# Mutating an antibody Fv against a DUF3127 domain-containing protein

The target was a DUF3127 domain-containing protein from unclassified Bacteroidales.

Target sequence: MEIIGKIVVVLPVQTGANKSGKAWSKQVYVLEETDARYPQKVVFELFGEQRIKDADLHIDEVVKLYFSIDGSEYNGKWYSKNNGFRVEKQ

Starting Fv, numbered sequentially along each chain: VH: EVQLVQSGAEVKKPGESLKISCKGSGYNFTDYVLGWVRQMPGKGLEWMGVIFLYEDVTRYSPSFQGQVTISADKSISTAYLQWSSLKASDTAMYYCARFDYDIEGGTLYFNMAVWGKGTTVTVSS VL: QSVLTQPPSASGTPGQRVTISCSGSSSDFARLNVYWYQQLPGTAPKLFIYRNNQRASGVPDRFSGSKSGTSASLAISGLRSEDEADYYCAATEDFTPDTVFGTGTKVTVL

Backbone model:
């Protein structure tokens, strides 16, 4: 899926390690859709230190986001997240 | 313990400058949004603006745009609210507050969960 | 929308239920997330209700929030003398910390 919008929120980089001890990083953003009659906002994340660094996203930048939707379950509750895998500054 | 420690009370004259501070402790200062709230004597709460400390980006309420400056020194975990020329109408209590956030159902929410005790500013001739 | 309207005061006797309304002047109120703050005399505000109806940690369950498309409400059941305070609603849009406060309601316990 793809969307064009302006970055309106950048949250801090989160880090940790998985069960095998491999380090991970992620960063959560909010994109506000541009040029739409009813602009929507998308909470998305970038996973991986290099992807975050290469994207170099900041508030007020307009980008084209390529993302996939992933569902997960935790404590009997279902969550949906948007995984960004490609970002193009406009 | 998560705390916001605000600077002491100020008594000023009109036309003077002022910079009051809010020091965060017990948490990673740059991970949070920090806001300022005014309360004039006997009046309600007014949101003045915020600073996104991670991005070093400020946003102001329209009523306060151009009237105050919000800034921070990340090296000492301290945010500031600043006037270049005080007016008698600036007499008020000023609170800083840290926003917590959560993500629920694909939506991001902010709330002011942690408050400083406030700084009293009195401006009189 | 720059302000939310609350009644200036509300009162009750111990054990009664008191409700405080919060309304905006905009048809967009349905999209707002409503919060409630208690301010005891001489103290900083304290978050009591977030995301319309969620109680903050340590808040007694006699406090409850609700929201419809045009207004929100804070209810205090089993009113106690320690509930005498000013109560402010506040609202944000999704995704932003930008906040609008209500006019405030002084709750008096008779």

All structures were predicted, and all outcomes came from scoring their interfaces, not from measurement.

## Trial 1: VH D31N and VL N53D

VH Asp31, in CDR-H1, packed against target Pro12, while VL Asn53, in CDR-L2, had no lasting contact. With D31N and N53D, the variant ranked about level with the starting design, which was retained. Its placement was too uncertain to show what either mutation did.

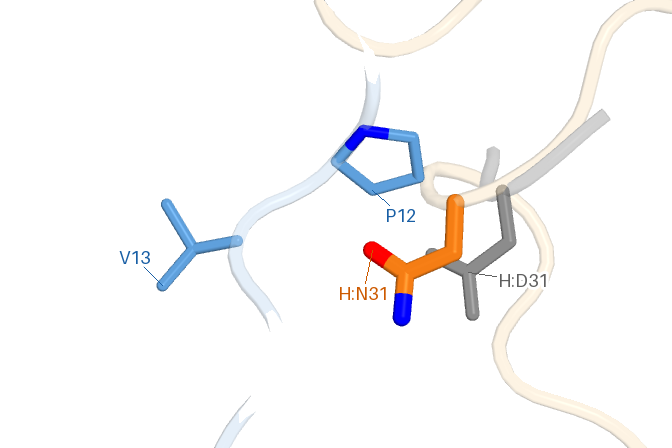
VH D31N near target Pro12 and Val13, with the old side chain gray, the new one orange and target residues blue. These views use one predicted model apiece and draw its polar contacts as dashes; the discussion ignores those that don't recur across predictions.

## Trial 2: VH Y54N

Y54N replaced a CDR-H2 tyrosine that lay against target Val10, Leu11 and Pro12 and hydrogen-bonded to Gln27. Predicted affinity increased, making this the best design so far. VH Asn54 gave up those contacts for a hydrogen bond to the backbone of target Val10. A short amide probably suited this strand better than a bulky ring did.

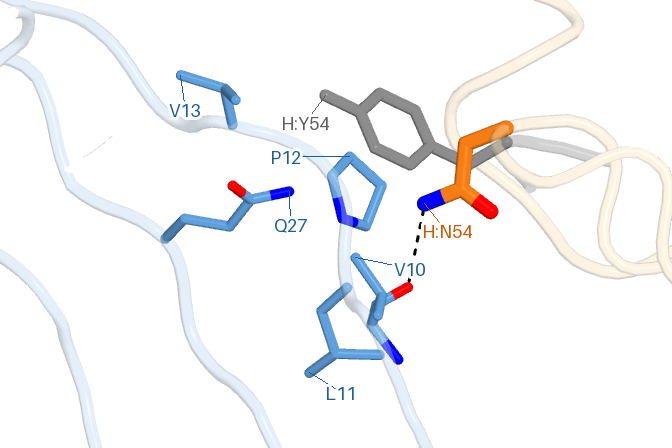
VH Y54N with target Val10, Leu11, Pro12, Val13 and Gln27.

## Trial 3: VH D31N and G106N

D31N returned, at the residue touching target Pro12, alongside G106N in CDR-H3, where glycine only grazed target Val43. The pair ranked higher and was carried forward.

VH Asn31 still met Pro12. VH Asn106 hydrogen-bonded to target Asn82 and the backbone of Lys41 and Val43, and VH Ile103 gained packing on target Val28. The new bonds may have anchored the loop, although neither mutation was tested alone.

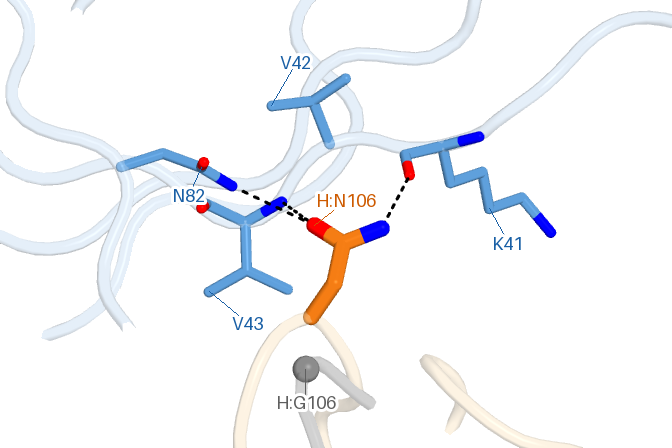
VH G106N with target Lys41, Val42, Val43 and Asn82.

## Trial 4: VH N54P and VL F95L

N54P changed the residue bonded to the target's Val10 backbone, and F95L changed a CDR-L3 ring resting on target Val30, Lys41 and Val43. The variant ranked far lower and was dropped. No reliable pose emerged. Proline cannot donate a hydrogen bond and leucine offers less surface than phenylalanine, so either could have been responsible.

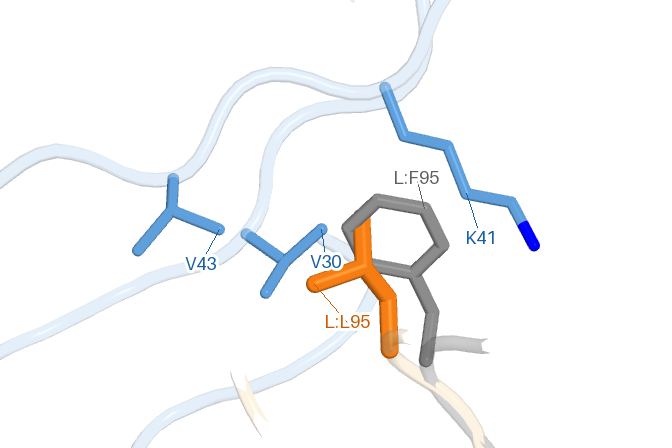
VL F95L with target Val30, Lys41 and Val43.

## Trial 5: VH E55L and VL F95Q

VH Glu55, in CDR-H2, packed on target Val10, His58 and Ile59, hydrogen-bonding to His58 and the Ile59 backbone. VL Phe95 covered target Val30, Lys41 and Val43. Together, E55L and F95Q were predicted to weaken binding greatly and were not kept. The model could not place this variant with confidence. Leucine cannot make glutamate's side-chain bonds, and glutamine is probably a poor partner for valines.

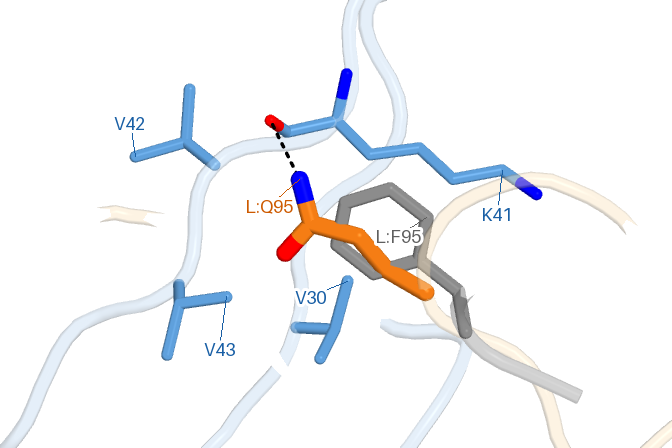
VL F95Q with target Val30, Lys41, Val42 and Val43.

## Trial 6: VH N54L and Y101K, VL F95W

N54L altered the backbone partner of target Val10, Y101K a CDR-H3 ring on target Leu11 and Pro12, and F95W the ring on target Val30, Lys41 and Val43. Predicted affinity decreased sharply, so all were discarded. Without a dependable pose, a lost hydrogen bond, a charge beside nonpolar residues and an oversized ring all remained possible causes.

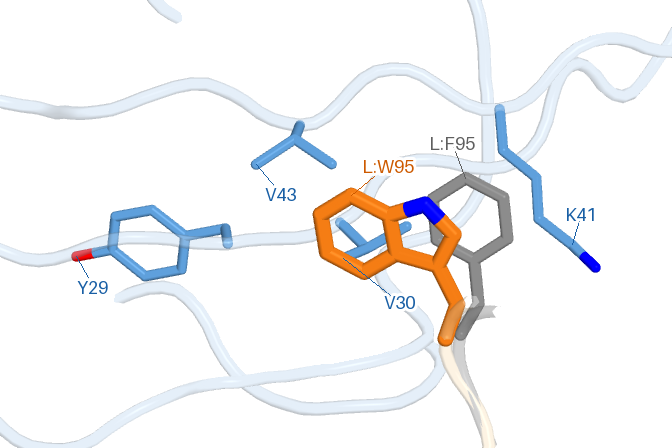
VL F95W, laid onto the earlier design's pose, with target Tyr29, Val30, Lys41 and Val43.

## Trial 7: VH N106D and L108I

VH Asn106 bonded to target Asn82 and the Lys41 and Val43 backbone, while VH Leu108, also in CDR-H3, packed on target Val9, Leu11 and Val30. The combination of N106D and L108I was inferior by the score and was set aside.

VH Asp106 merely brushed Val43, and VH Ile108 traded Val9 for Val43. Unlike asparagine, aspartate has no side-chain donor for backbone carbonyls, which may explain the vanished bonds.

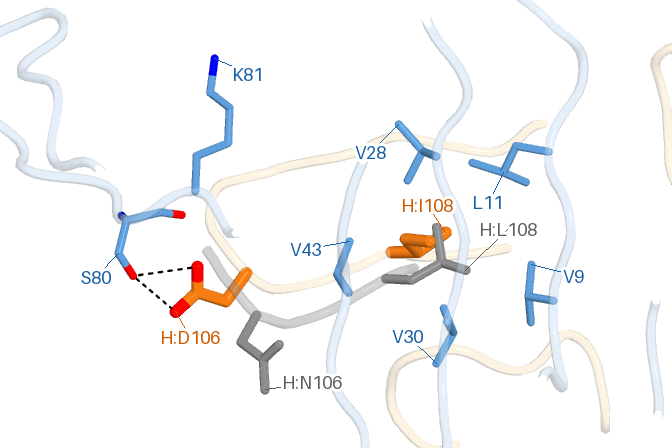
VH L108I and N106D with target Val9, Leu11, Val28, Val30, Val43, Ser80 and Lys81.

## Trial 8: VH Y32H, VL Q54L and F95Y

Y32H in CDR-H1 and Q54L in CDR-L2 changed residues with no persistent target contact. F95Y added a hydroxyl to the ring on target Val30, Lys41 and Val43. This variant ranked higher and became the best design so far. VL Tyr95 kept the same partners, while VH His32 and VL Leu54 gained none, so the contacts did not explain the improvement.

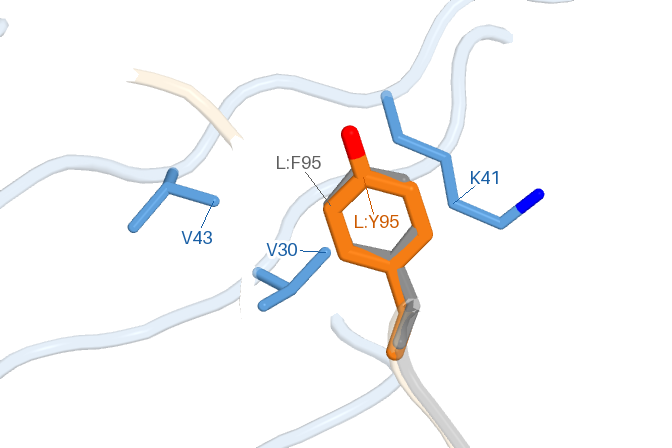
VL F95Y with target Val30, Lys41 and Val43.

## Trial 9: VH N54H and F99Y

N54H put a ring in place of the amide bonded to the target's Val10 backbone. F99Y changed a CDR-H3 residue that made no regular contact. The variant was far inferior by the score and was rejected. VH His54 only skimmed target Val10 and His58, and VH Tyr99 found no partner. The missing backbone bond probably contributed.

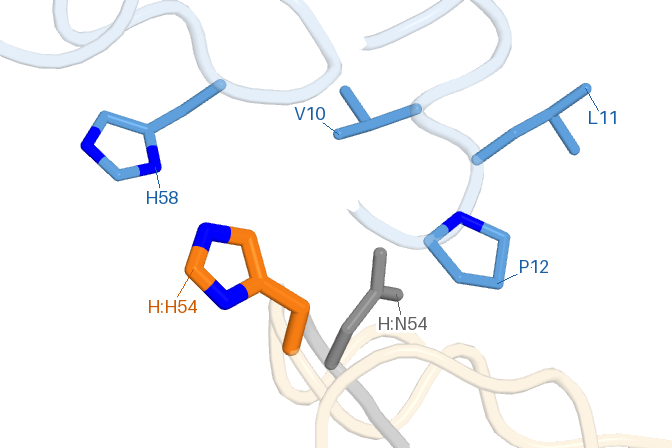
VH N54H with target Val10, Leu11, Pro12 and His58.

## Trial 10: VH E55Y and I103R, VL Y95P

E55Y replaced the glutamate bonded to target His58 and Ile59, I103R a CDR-H3 residue on target Leu11 and Val28, and Y95P the ring on target Val30, Lys41 and Val43. Predicted affinity decreased steeply, and none was kept.

VH Tyr55 touched Val10 and His58 without hydrogen bonds. VH Arg103 formed a salt bridge with target Glu45 but sat near the like-charged Lys26, while VL Pro95 kept the old partners. VH Asn106 lost its bonds to the Lys41 and Val43 backbone. These costs apparently outweighed the salt bridge and new contacts with target Val9, Tyr79 and Ser80.

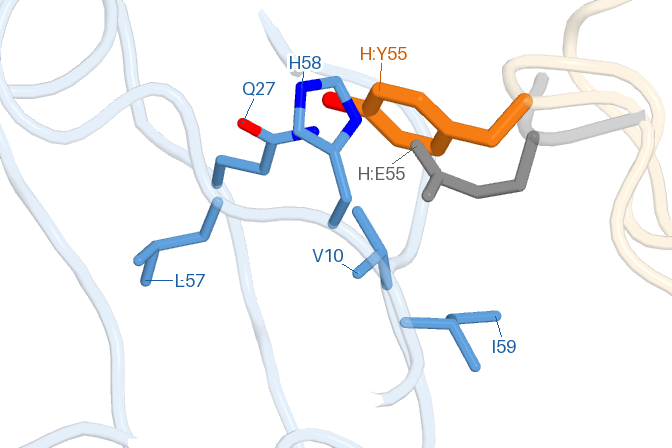
VH E55Y with target Val10, Gln27, Leu57, His58 and Ile59.

## Trial 11: VH F52Y and N106G

F52Y modified a CDR-H2 ring on target Ile59, and N106G removed the side chain bonded to target Lys41, Val43 and Asn82. The variant ranked lower and was dropped.

VH Tyr52 still met Ile59, but VH Gly106 scarcely reached Val43. VH Ile103 also lost target Leu11 and Val28, and VH Phe110 lost Leu11, suggesting that the asparagine had steadied the wider loop.

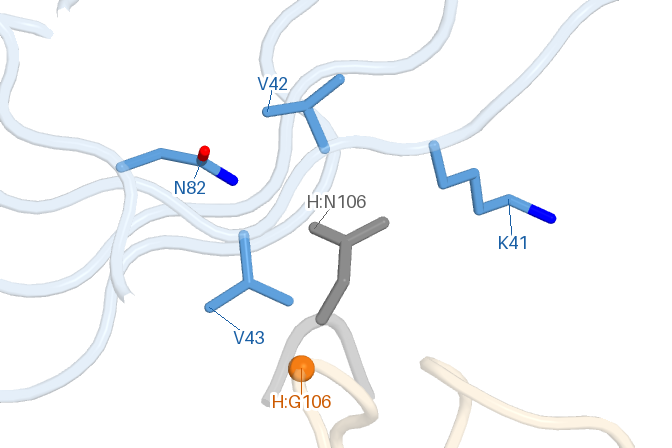
VH N106G with target Lys41, Val42, Val43 and Asn82.

## Trial 12: VH N54H

N54H was now tested alone, again replacing the partner of the target's Val10 backbone. It was predicted to weaken binding and was not adopted. VH His54 made only glancing contact with target Val10 and Gln27. Histidine can form hydrogen bonds, so asparagine's advantage probably lay in its size and geometry. The larger drop in trial 9 hinted at an additional cost from F99Y.

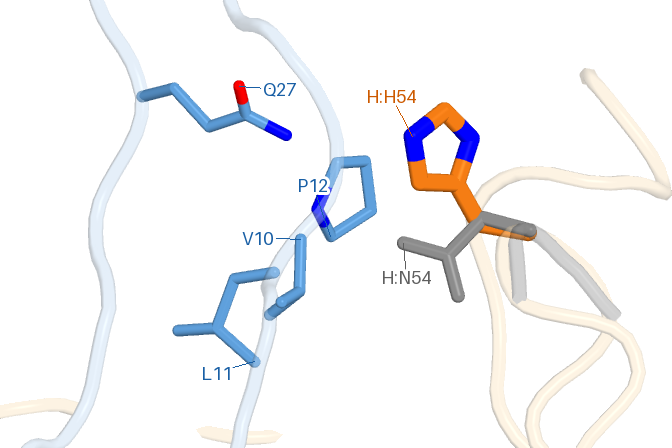
VH N54H with target Val10, Leu11, Pro12 and Gln27.

## Trial 13: VH N54E and L108Y, VL Y95R

N54E placed an acid at the site bonded to target Val10. L108Y enlarged the residue on target Val9, Leu11 and Val30, and Y95R replaced the ring on target Val30, Lys41 and Val43. The variant ranked much lower and was discarded. It had no trustworthy pose, though a lost donor, crowding or repulsion from Lys41 could each have mattered.

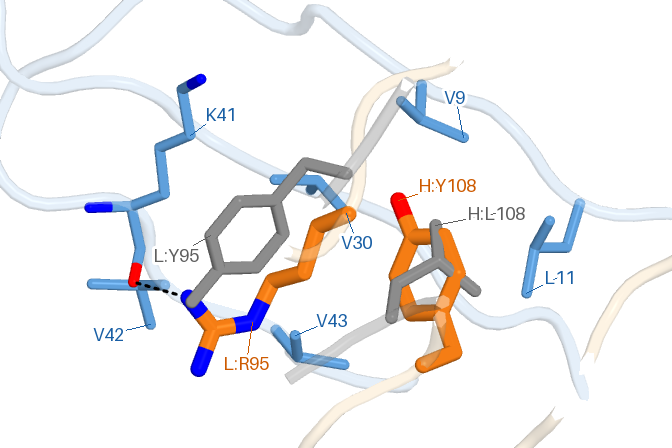
VH L108Y and VL Y95R with target Val9, Leu11, Val30, Lys41, Val42 and Val43.

## Trial 14: VH I103Y and N106Y

I103Y and N106Y put rings into CDR-H3, where isoleucine had packed on target Leu11 and Val28 and asparagine had bonded to target Lys41, Val43 and Asn82. The pair was superior by the score and became the best design so far.

VH Tyr103 packed on target Val28 and Val43 and hydrogen-bonded to Glu45. VH Tyr106 lay against target Tyr79, Ser80 and Lys81. VH Leu108 shifted from target Val9 and Val30 to Val43, VH Phe52 reached Val9, and VH Arg59 bonded to the target's Val8 backbone. Broader packing seemingly compensated for asparagine's bonds, though neither tyrosine was tested alone.

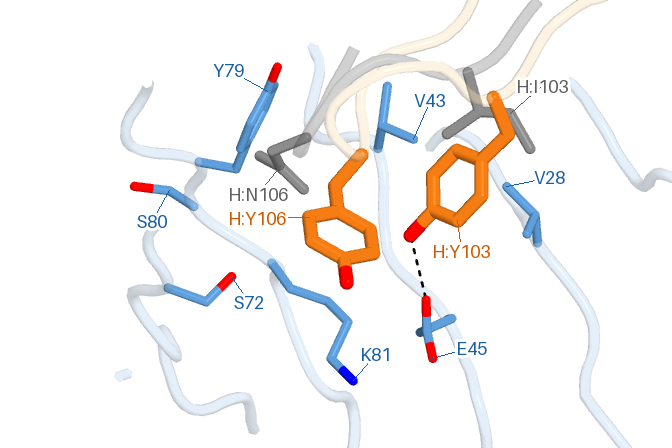
VH N106Y and I103Y, with the old binder laid onto the new pose, beside target Val28, Val43, Glu45, Ser72, Tyr79, Ser80 and Lys81.

## Trial 15: VH N54H and Y106N

N54H, at the target's Val10 backbone, was paired with Y106N, which removed the ring on target Tyr79, Ser80 and Lys81. Predicted affinity decreased greatly, and both were rejected.

VH His54 again only grazed target Val10 and Gln27. VH Asn106 touched Ser80 without recovering its earlier bonds, VH Tyr103 lost its bond to target Glu45, and VH Leu108 left target Val43. The tyrosines may have supported each other, although N54H had been costly by itself.

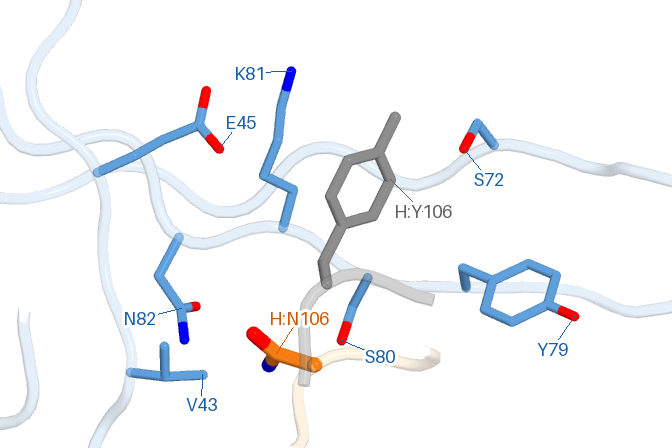
VH Y106N with target Val43, Glu45, Ser72, Tyr79, Ser80, Lys81 and Asn82.

## Trial 16: VH N54H and Y103I

The same N54H change beside target Val10 accompanied Y103I, which replaced the tyrosine on target Val28, Val43 and Glu45. The variant ranked far lower and was not kept. Its pose was uncertain. Isoleucine cannot hydrogen-bond to Glu45, but that cost could not be separated from the histidine's.

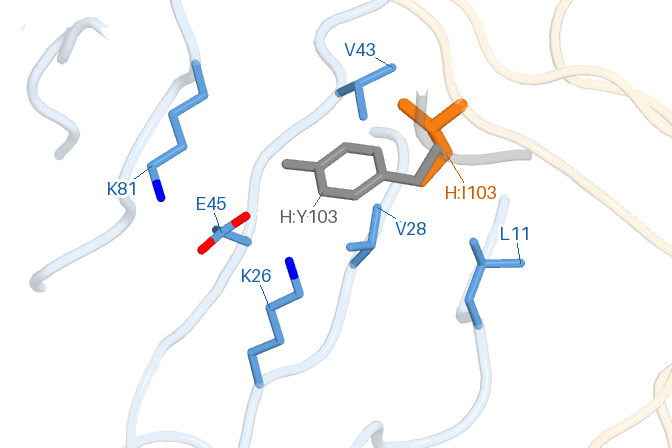
VH Y103I with target Leu11, Lys26, Val28, Val43, Glu45 and Lys81.

## The final design and what the target favored

The design from trial 14 was best overall, ranking far higher than the start with a confidently predicted interface. It carried VH D31N, Y32H, Y54N, I103Y and G106Y, plus VL Q54L and F95Y.

Final sequence: VH: EVQLVQSGAEVKKPGESLKISCKGSGYNFTNHVLGWVRQMPGKGLEWMGVIFLNEDVTRYSPSFQGQVTISADKSISTAYLQWSSLKASDTAMYYCARFDYDYEGYTLYFNMAVWGKGTTVTVSS VL: QSVLTQPPSASGTPGQRVTISCSGSSSDFARLNVYWYQQLPGTAPKLFIYRNNLRASGVPDRFSGSKSGTSASLAISGLRSEDEADYYCAATEDYTPDTVFGTGTKVTVL

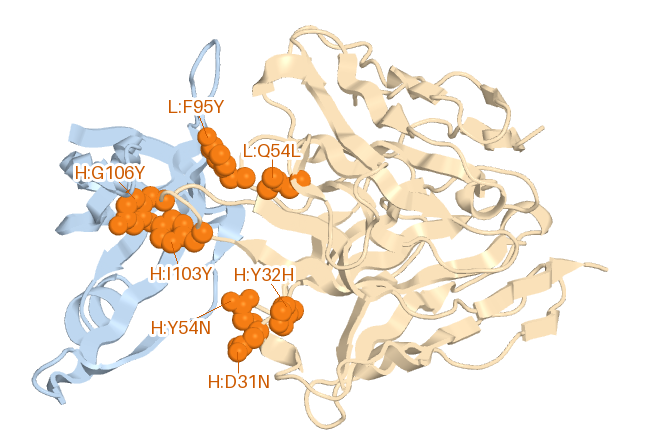
The final complex, with the target pale blue, the binder pale orange and side chains that differ from the start as orange spheres.

In CDR-H2, the predictions favored a small amide at VH 54 for the target's Val10 backbone, the clearest preference because single mutations supported it. They also favored keeping VH Glu55 bonded to target His58 and Ile59, with VH Phe52 and Val57 packing on Ile59.

In CDR-H3, they favored tyrosines together at VH 103 and 106, reaching target Val28, Val43 and Glu45 and the Tyr79–Lys81 strand. Nonpolar surfaces from VH Tyr101, Leu108 and Phe110 covered target Leu11. At VL 95, phenylalanine or tyrosine suited target Val30, Lys41 and Val43.

The predictions argued against histidine or tyrosine at VH 54. On the weaker evidence of combined mutations, they also discouraged removing the VH 55 carboxylate, using glycine or aspartate at VH 106, and placing positive charge at VH 101, VH 103 or VL 95.